User: The target is a YHS domain-containing (seleno)protein from an unclassified Mesorhizobium, possibly just one domain: MLAAPGLARATDLINQSSDGIAIRGYDTVAYFTDAKAVKGSEEFSYTWLGATWHFASAKHRDLFASDPVKYAPQYGGYCSDAMVDGFTANANPEAWRIVEGKLYLNTSQAALLEWELNTAEEIERADFQWGVIKANLTH

The starting binder is a nanobody: EVQLVESGGGLVQAGGSLRLFCAASGFTVSKYLMAWLRQAPGKRREWVALITRSGRARYADSVKDRFTISRDNAKNTVSLQMNSLKPEDTAIYFCARQEDLWELLWGQGTQVTVSS

Co-folded model of the target and the binder:
């Protein structure tokens, strides 16, 4: 699979590669514990919501397994800024932000900065749009 | 019991207008993001317009400048004014409420049919 255009496959609940690897293999626990984007390893993996999640350590994998909702990105790991208008776009794991204990990803640093200007309303709108996408997946 | 009931749909000629209404019961509309979705035959549901809790309206590109969403807090209703209707606007229109954990609640829908 070539690098996707600005949109991920609309039918996947988790933003994942064609071989099923969530969030381009980045360790989503590391955003919370280390405040940085860290590439995980297939050595430390966990299957959740139809995707394989990689971690930089067994400790991080075990933390994720104990509470995946806490450590997974919002909106399945699709870009938060695109989600404001209801689009699923692949995210850049390096473009991230934690807001009130929740992990959000964006397509680029520029998209992240623009999203941050109106975070509360953008989250309200993105939460709604994700609800529409999930409803279409389950009906 | 929480309910959303849509009304105001019908058959209209291209270029015409319709106003849809959404009556909400069991909750206060101003405390939630409220929206209109639509679904044409064989298509996925798509959002059309929304009004945030603070009262800001946003629109899908396909309807921008033709549709206007409004909220009447005294009547606990949401409405959608649809102008300059096109055949591609033909769909079942649903009023929707945002829920916790990204779930949606919507009504039975009201049919809008735009003839050429």
């Amino acid at each position: 699979m070539l690098a996707a255009p600005g949109l991920a496959r609309a039918t996947d609940l988790i933003n994942q590669s064609s071989d099923g690897i969530a969030i381009r293999g980045y360790d989503t626990v590391a955003y919370f514990t280390d405040a940085k984007a860290v590439k995980g390893s297939e050595e430390f993996s966990y299957t959740w919501l139809g995707a394989t999640w990689h971690f930089a350590s067994a400790k991080h994998r075990d933390l994720f397994a104990s509470d995946p909702v806490k450590y997974a990105p919002q909106y399945g790991g699709y870009c938060s800024d695109a989600m404001v208008d209801g689009f699923t776009a692949n995210a850049n794991p390096e473009a991230w932000r934690i807001v009130e204990g929740k992990l959000y990803l964006n397509t680029s640093q520029a998209a992240l900065l623009e999203w941050e200007l109106n975070t509360a309303e953008e989250i309200e709108r993105a939460d709604f749009q994700w609800g529409v996408i999930k409803a279409n997946l389950t009906h | 019991e929480v309910q959303l009931v849509e009304s105001g749909g019908g058959l209209v000629q291209a270029g015409g207008s319709l106003r849809l209404f959404c009556a909400a019961s069991g909750f206060t509309v101003s405390k939630y993001l409220m929206a209109w979705l639509r679904q044409a035959p064989g298509k996925r549901r798509e959002w059309v317009a929304l009004i945030t809790r603070s009262g800001r309206a946003r629109y899908a590109d396909s309807v921008k400048d033709r549709f206007t969403i409004s909220r009447d807090n005294a009547k606990n209703t949401v409405s959608l004014q649809m102008n300059s209707l096109k055949p591609e606007d033909t769909a079942i229109y649903f009023c929707a409420r945002q829920e916790d954990l990204w779930e949606l609640l919507w009504g039975q829908g009201t049919q809008v049919t735009v003839s050429s």

Where do they meet?

Reply: Mainly along the target's helical stretch from Glu121 to Asn136, and at its loop residues Gln74 and Tyr75. All structures and binding outcomes here are computed predictions, not assay measurements. Numbering runs sequentially along each chain, without an antibody scheme.

User: Each step mutates the best design so far, the template. What happens with R53L and L104R?

Reply: The pair is strongly disfavored by the calculation. In the template, CDR2's Arg53 forms a salt bridge and backbone hydrogen bond with target Glu124, while CDR3's Leu104 rests on target Phe128, Gly131 and Val132. The variant cannot be placed reliably. Losing the bridge or putting charge on a nonpolar patch could each be responsible.

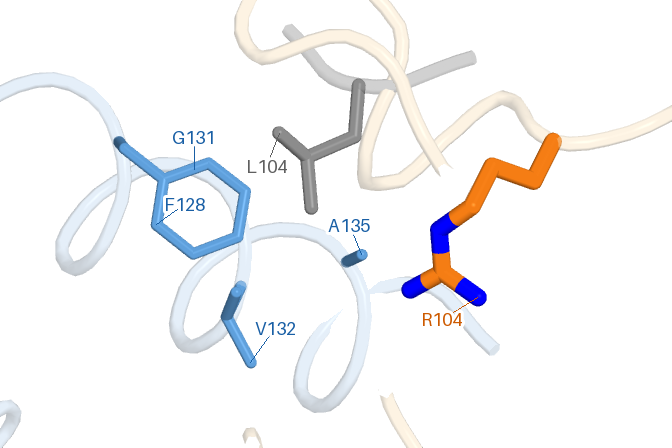
L104R is overlaid on the template's pose, with the old side chain gray, the new one orange, and target Phe128, Gly131, Val132 and Ala135 blue. Dashes in these pictures mark polar contacts in a single prediction; the discussion ignores those that don't recur across predictions.

User: And L50F with Q98Y?

Reply: These are also heavily disfavored. Binder Leu50 in CDR2 and Gln98 in CDR3 both lie against target Phe128. Adding two rings there may crowd it, but no dependable structure emerges to show this.

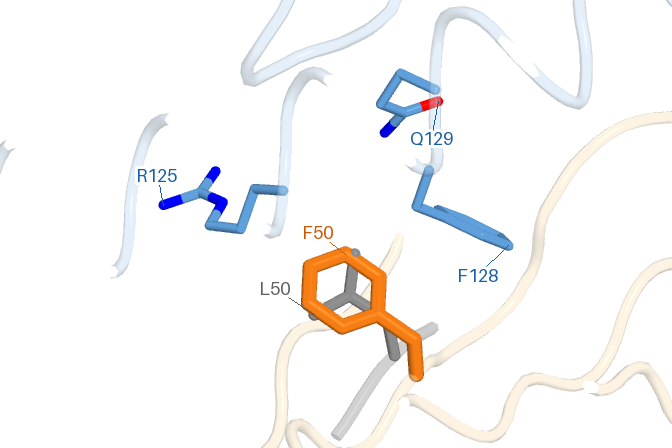
L50F is shown with target Arg125, Phe128 and Gln129.

User: What about L104A alone?

Reply: The calculation disfavors it sharply. The variant's position is uncertain, but alanine is probably too short to replace leucine's hydrophobic cover over target Phe128, Gly131 and Val132.

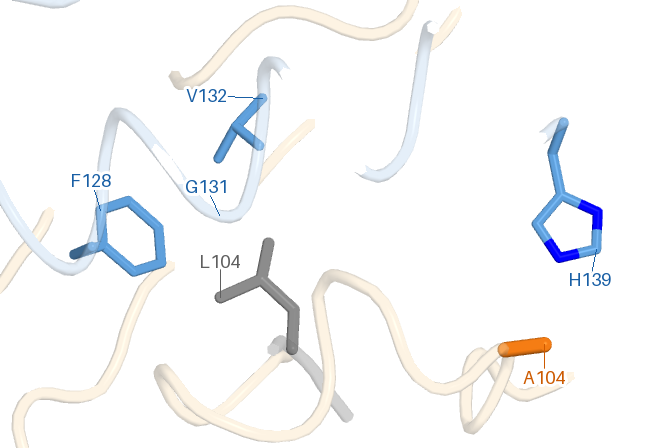
L104A is overlaid on the template's pose near target Phe128, Gly131 and Val132.

User: How does L33R fare?

Reply: It is disfavored by a wide margin. CDR1's Leu33 nestles among target Glu124, Arg125 and Phe128. Arginine's contacts are unresolved, though its charge may sit poorly beside that arginine and aromatic ring.

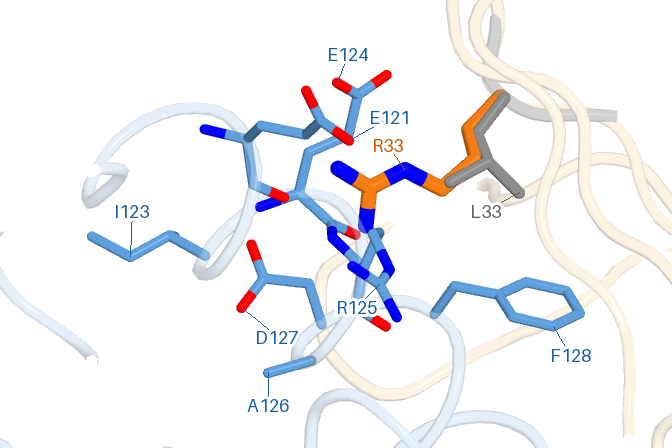
L33R is overlaid on the template's pose near target Glu124, Arg125 and Phe128.

User: What do D100K and L101D do in CDR3?

Reply: Together they are favored by the calculation and enter the template. Binder position 100 has no stable target contact before or after. Leu101 only grazes target Lys134, whereas Asp101 forms a salt bridge with target Lys102. That pairing may help, although neither mutation is tested alone.

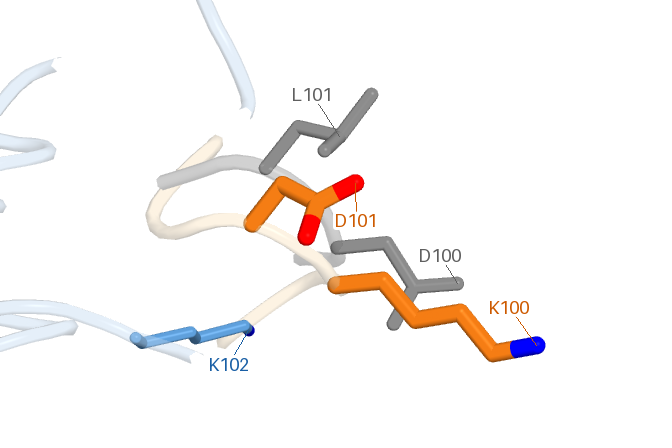
L101D and D100K are shown with target Lys102.

User: And L50Y with R58G in CDR2?

Reply: The calculation is about indifferent, so the template stays. Tyr50 keeps the contact with target Phe128 and adds packing and a hydrogen bond to target Arg125. Gly58 gives up arginine's salt bridge to target Glu121, but also its like-charge contact with Arg125. Meanwhile binder Arg56 comes against Arg125, and binder Leu33 and Leu104 lose some packing. Gains and losses may cancel.

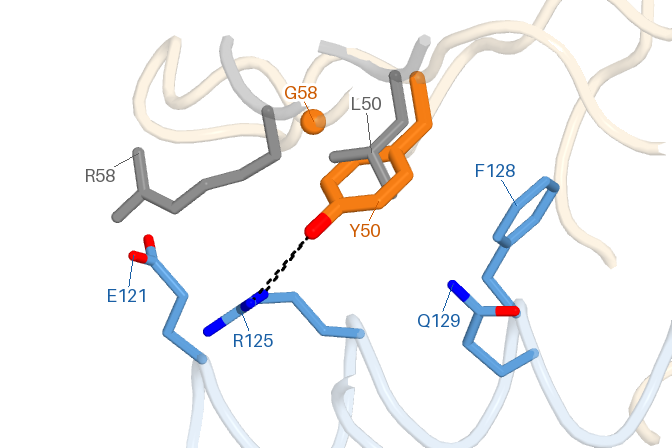
L50Y and R58G are shown with target Glu121, Arg125, Phe128 and Gln129.

User: What about A35I with R58L?

Reply: This step is strongly disfavored. The binder's small Ala35 touches target Phe128, where branched isoleucine may not fit, and leucine cannot keep Arg58's bridge to target Glu121. With no trustworthy pose, the cause stays open.

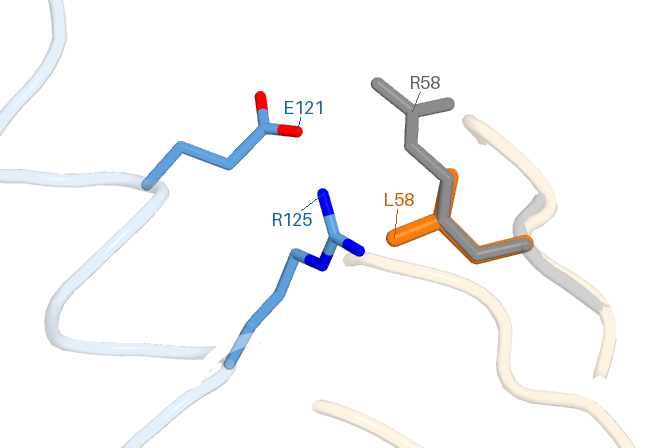
R58L is overlaid on the template's pose beside target Glu121 and Arg125.

User: And R58Y by itself?

Reply: The calculation favors it, and it joins the template. Tyr58 trades the salt bridge to target Glu121 for a hydrogen bond and lies against both Glu121 and Arg125. It probably helps by engaging both without arginine's charge repulsion, even though binder Trp102 loses a contact with target Lys134.

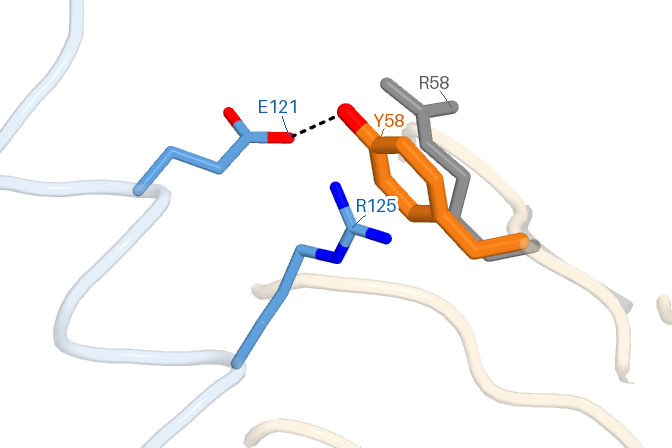
R58Y is shown with target Glu121 and Arg125.

User: How do D101N and L104D compare?

Reply: They are heavily disfavored. In this template, binder Asp101 only brushes target Lys134, while Leu104 still covers target Phe128, Gly131 and Val132. The variant has no reliable placement. A carboxylate on that nonpolar patch is the likelier problem, given L104A, but D101N may contribute.

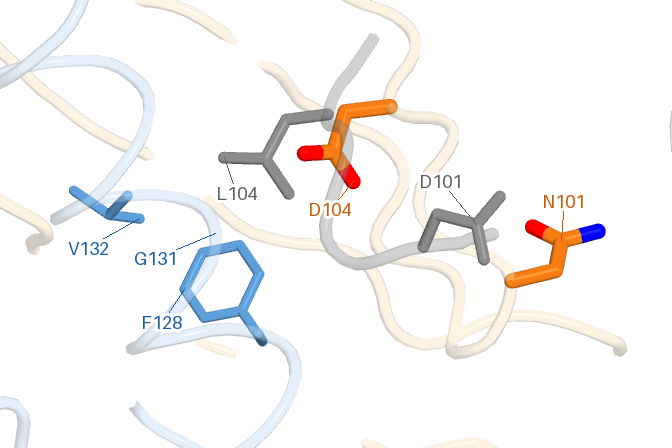
D101N and L104D are overlaid on the template's pose with target Phe128, Gly131 and Val132.

User: What does R56K do in CDR2?

Reply: It comes out about even and is not kept. Lysine preserves arginine's salt bridge to target Glu121, which may explain the tie, although binder Ser54 loses its hydrogen bond to that glutamate.

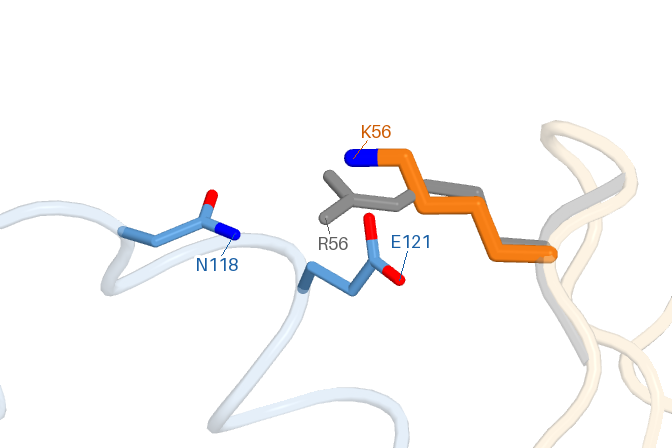
R56K is shown with target Asn118 and Glu121.

User: And L33I with R53Y?

Reply: The calculation strongly disfavors the combination. The new contacts cannot be assigned. Isoleucine's branching may disturb the fit that Leu33 has against target Glu124 and Phe128, and tyrosine cannot reproduce Arg53's salt bridge to Glu124.

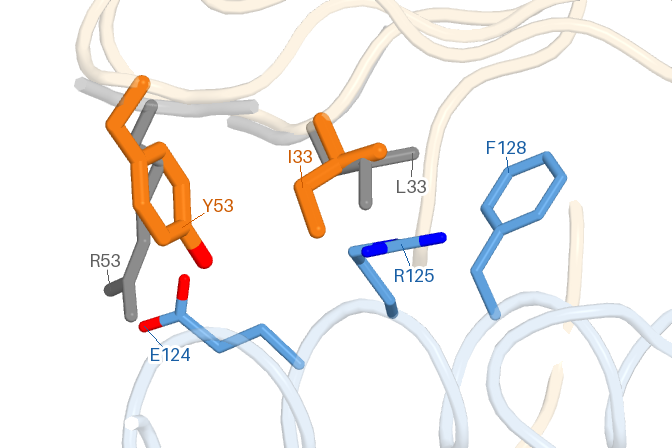
L33I and R53Y are shown with target Glu124, Arg125 and Phe128.

User: What about L33F?

Reply: It too is greatly disfavored. Phe33 touches target Glu124 and Arg125 but loses leucine's contact with Phe128. Binder Thr52 and Arg53 also stop packing against Glu124, and Arg53's backbone hydrogen bond disappears. The larger ring seems to unsettle neighboring CDR2.

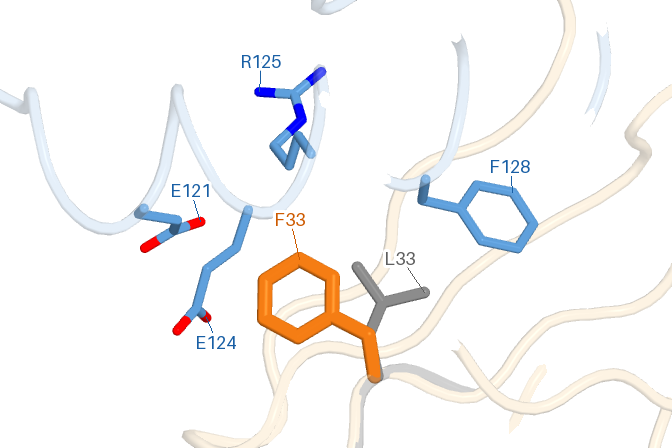
L33F is shown with target Glu121, Glu124, Arg125 and Phe128.

User: How does R53F with Y58E turn out?

Reply: That pair is disfavored by a large margin. No convincing complex is predicted. Phe53 lacks the charge to pair with target Glu124, and Glu58 would put an acid where tyrosine hydrogen-bonds to target Glu121. Either could hurt.

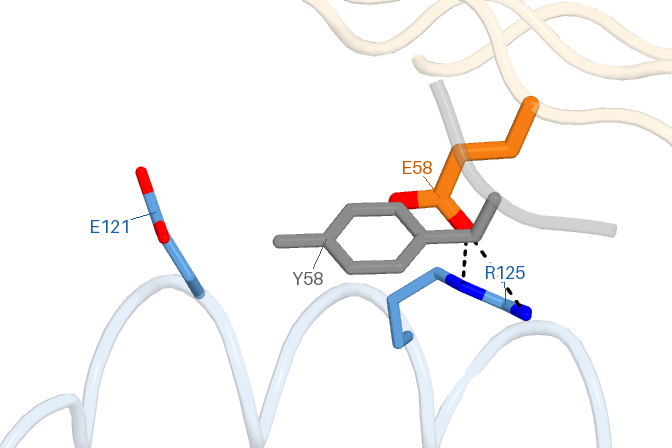
Y58E is shown with target Glu121 and Arg125.

User: And Q98G with W102Q in CDR3?

Reply: These are favored by the calculation, and both are carried forward. Binder Trp102 leans on target Gln74, Asp127 and Trp130. Gln102 hydrogen-bonds to each of them and packs against target Tyr75, Asp127 and Trp130. Binder position 98 makes only glancing contact either way, while Ser54 and Arg56 lose their bonds to target Glu121. An amide, both donor and acceptor, plausibly suits this partly polar site, but Gly98 may share the credit.

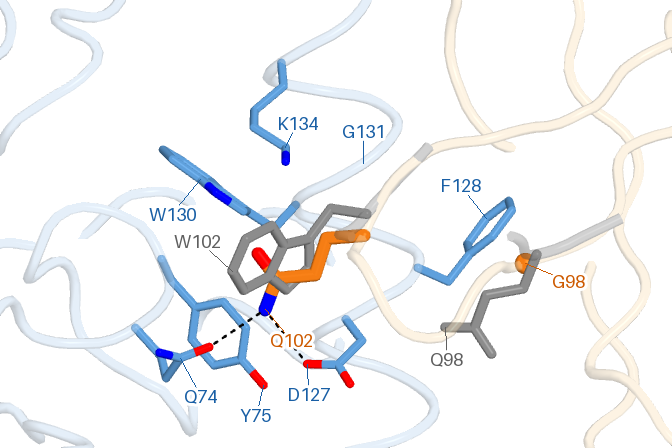
W102Q and Q98G are shown with target Gln74, Tyr75, Asp127, Phe128 and Trp130.

User: What does R56K do on this template?

Reply: The calculation has no real preference, and arginine stays. Binder Arg56 now only skims target Asn118 and Glu121, and Lys56 just skims Glu121, while binder Ser54 regains its hydrogen bond there. Little seems to depend on which basic residue is present.

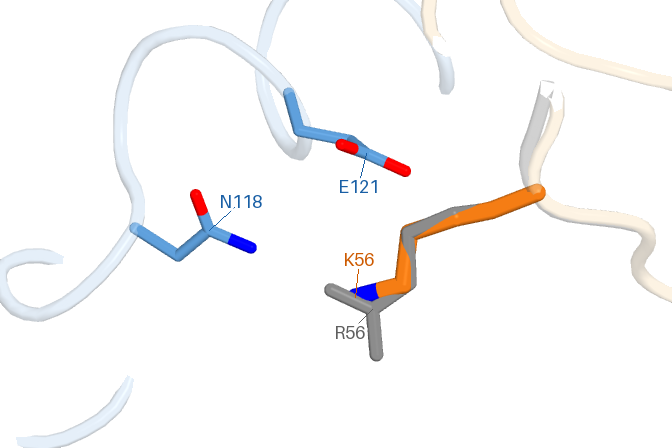
R56K is shown beside target Asn118 and Glu121.

User: Which design is best overall?

Reply: The one carrying R58Y, Q98G, D100K, L101D and W102Q, which is strongly favored over the start and has a confidently predicted interface: EVQLVESGGGLVQAGGSLRLFCAASGFTVSKYLMAWLRQAPGKRREWVALITRSGRAYYADSVKDRFTISRDNAKNTVSLQMNSLKPEDTAIYFCARGEKDQELLWGQGTQVTVSS

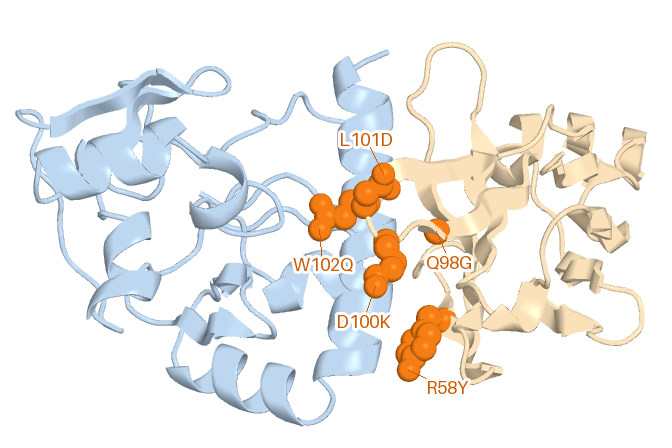
The final complex shows the target in pale blue and the binder in pale orange, with mutated side chains as orange spheres.

User: What does this target want from a binder?

Reply: The predictions favor a snug nonpolar surround for target Phe128, supplied by binder Leu33, Ala35, Leu50 and Leu104 with framework Leu37 and Trp47. The clearest evidence is for leucine at 33 and 104, where single mutations sharply weaken predicted binding.

Around that core, they favor matched polar groups: binder Arg53 at target Glu124, Tyr58 at target Glu121 and Arg125, and Gln102 at target Gln74, Asp127 and Trp130. Of these, only Tyr58 is tested alone. Gln102 is favored alongside Gly98, as Asp101 is alongside Lys100, and position 56 accepts arginine or lysine.

They argue against charge or an aromatic ring at binder position 33 and against shrinking 104. Less certainly, because the mutations come in pairs, they also discourage charge at 104, bulk at 35, an acid at 58 and replacing Arg53.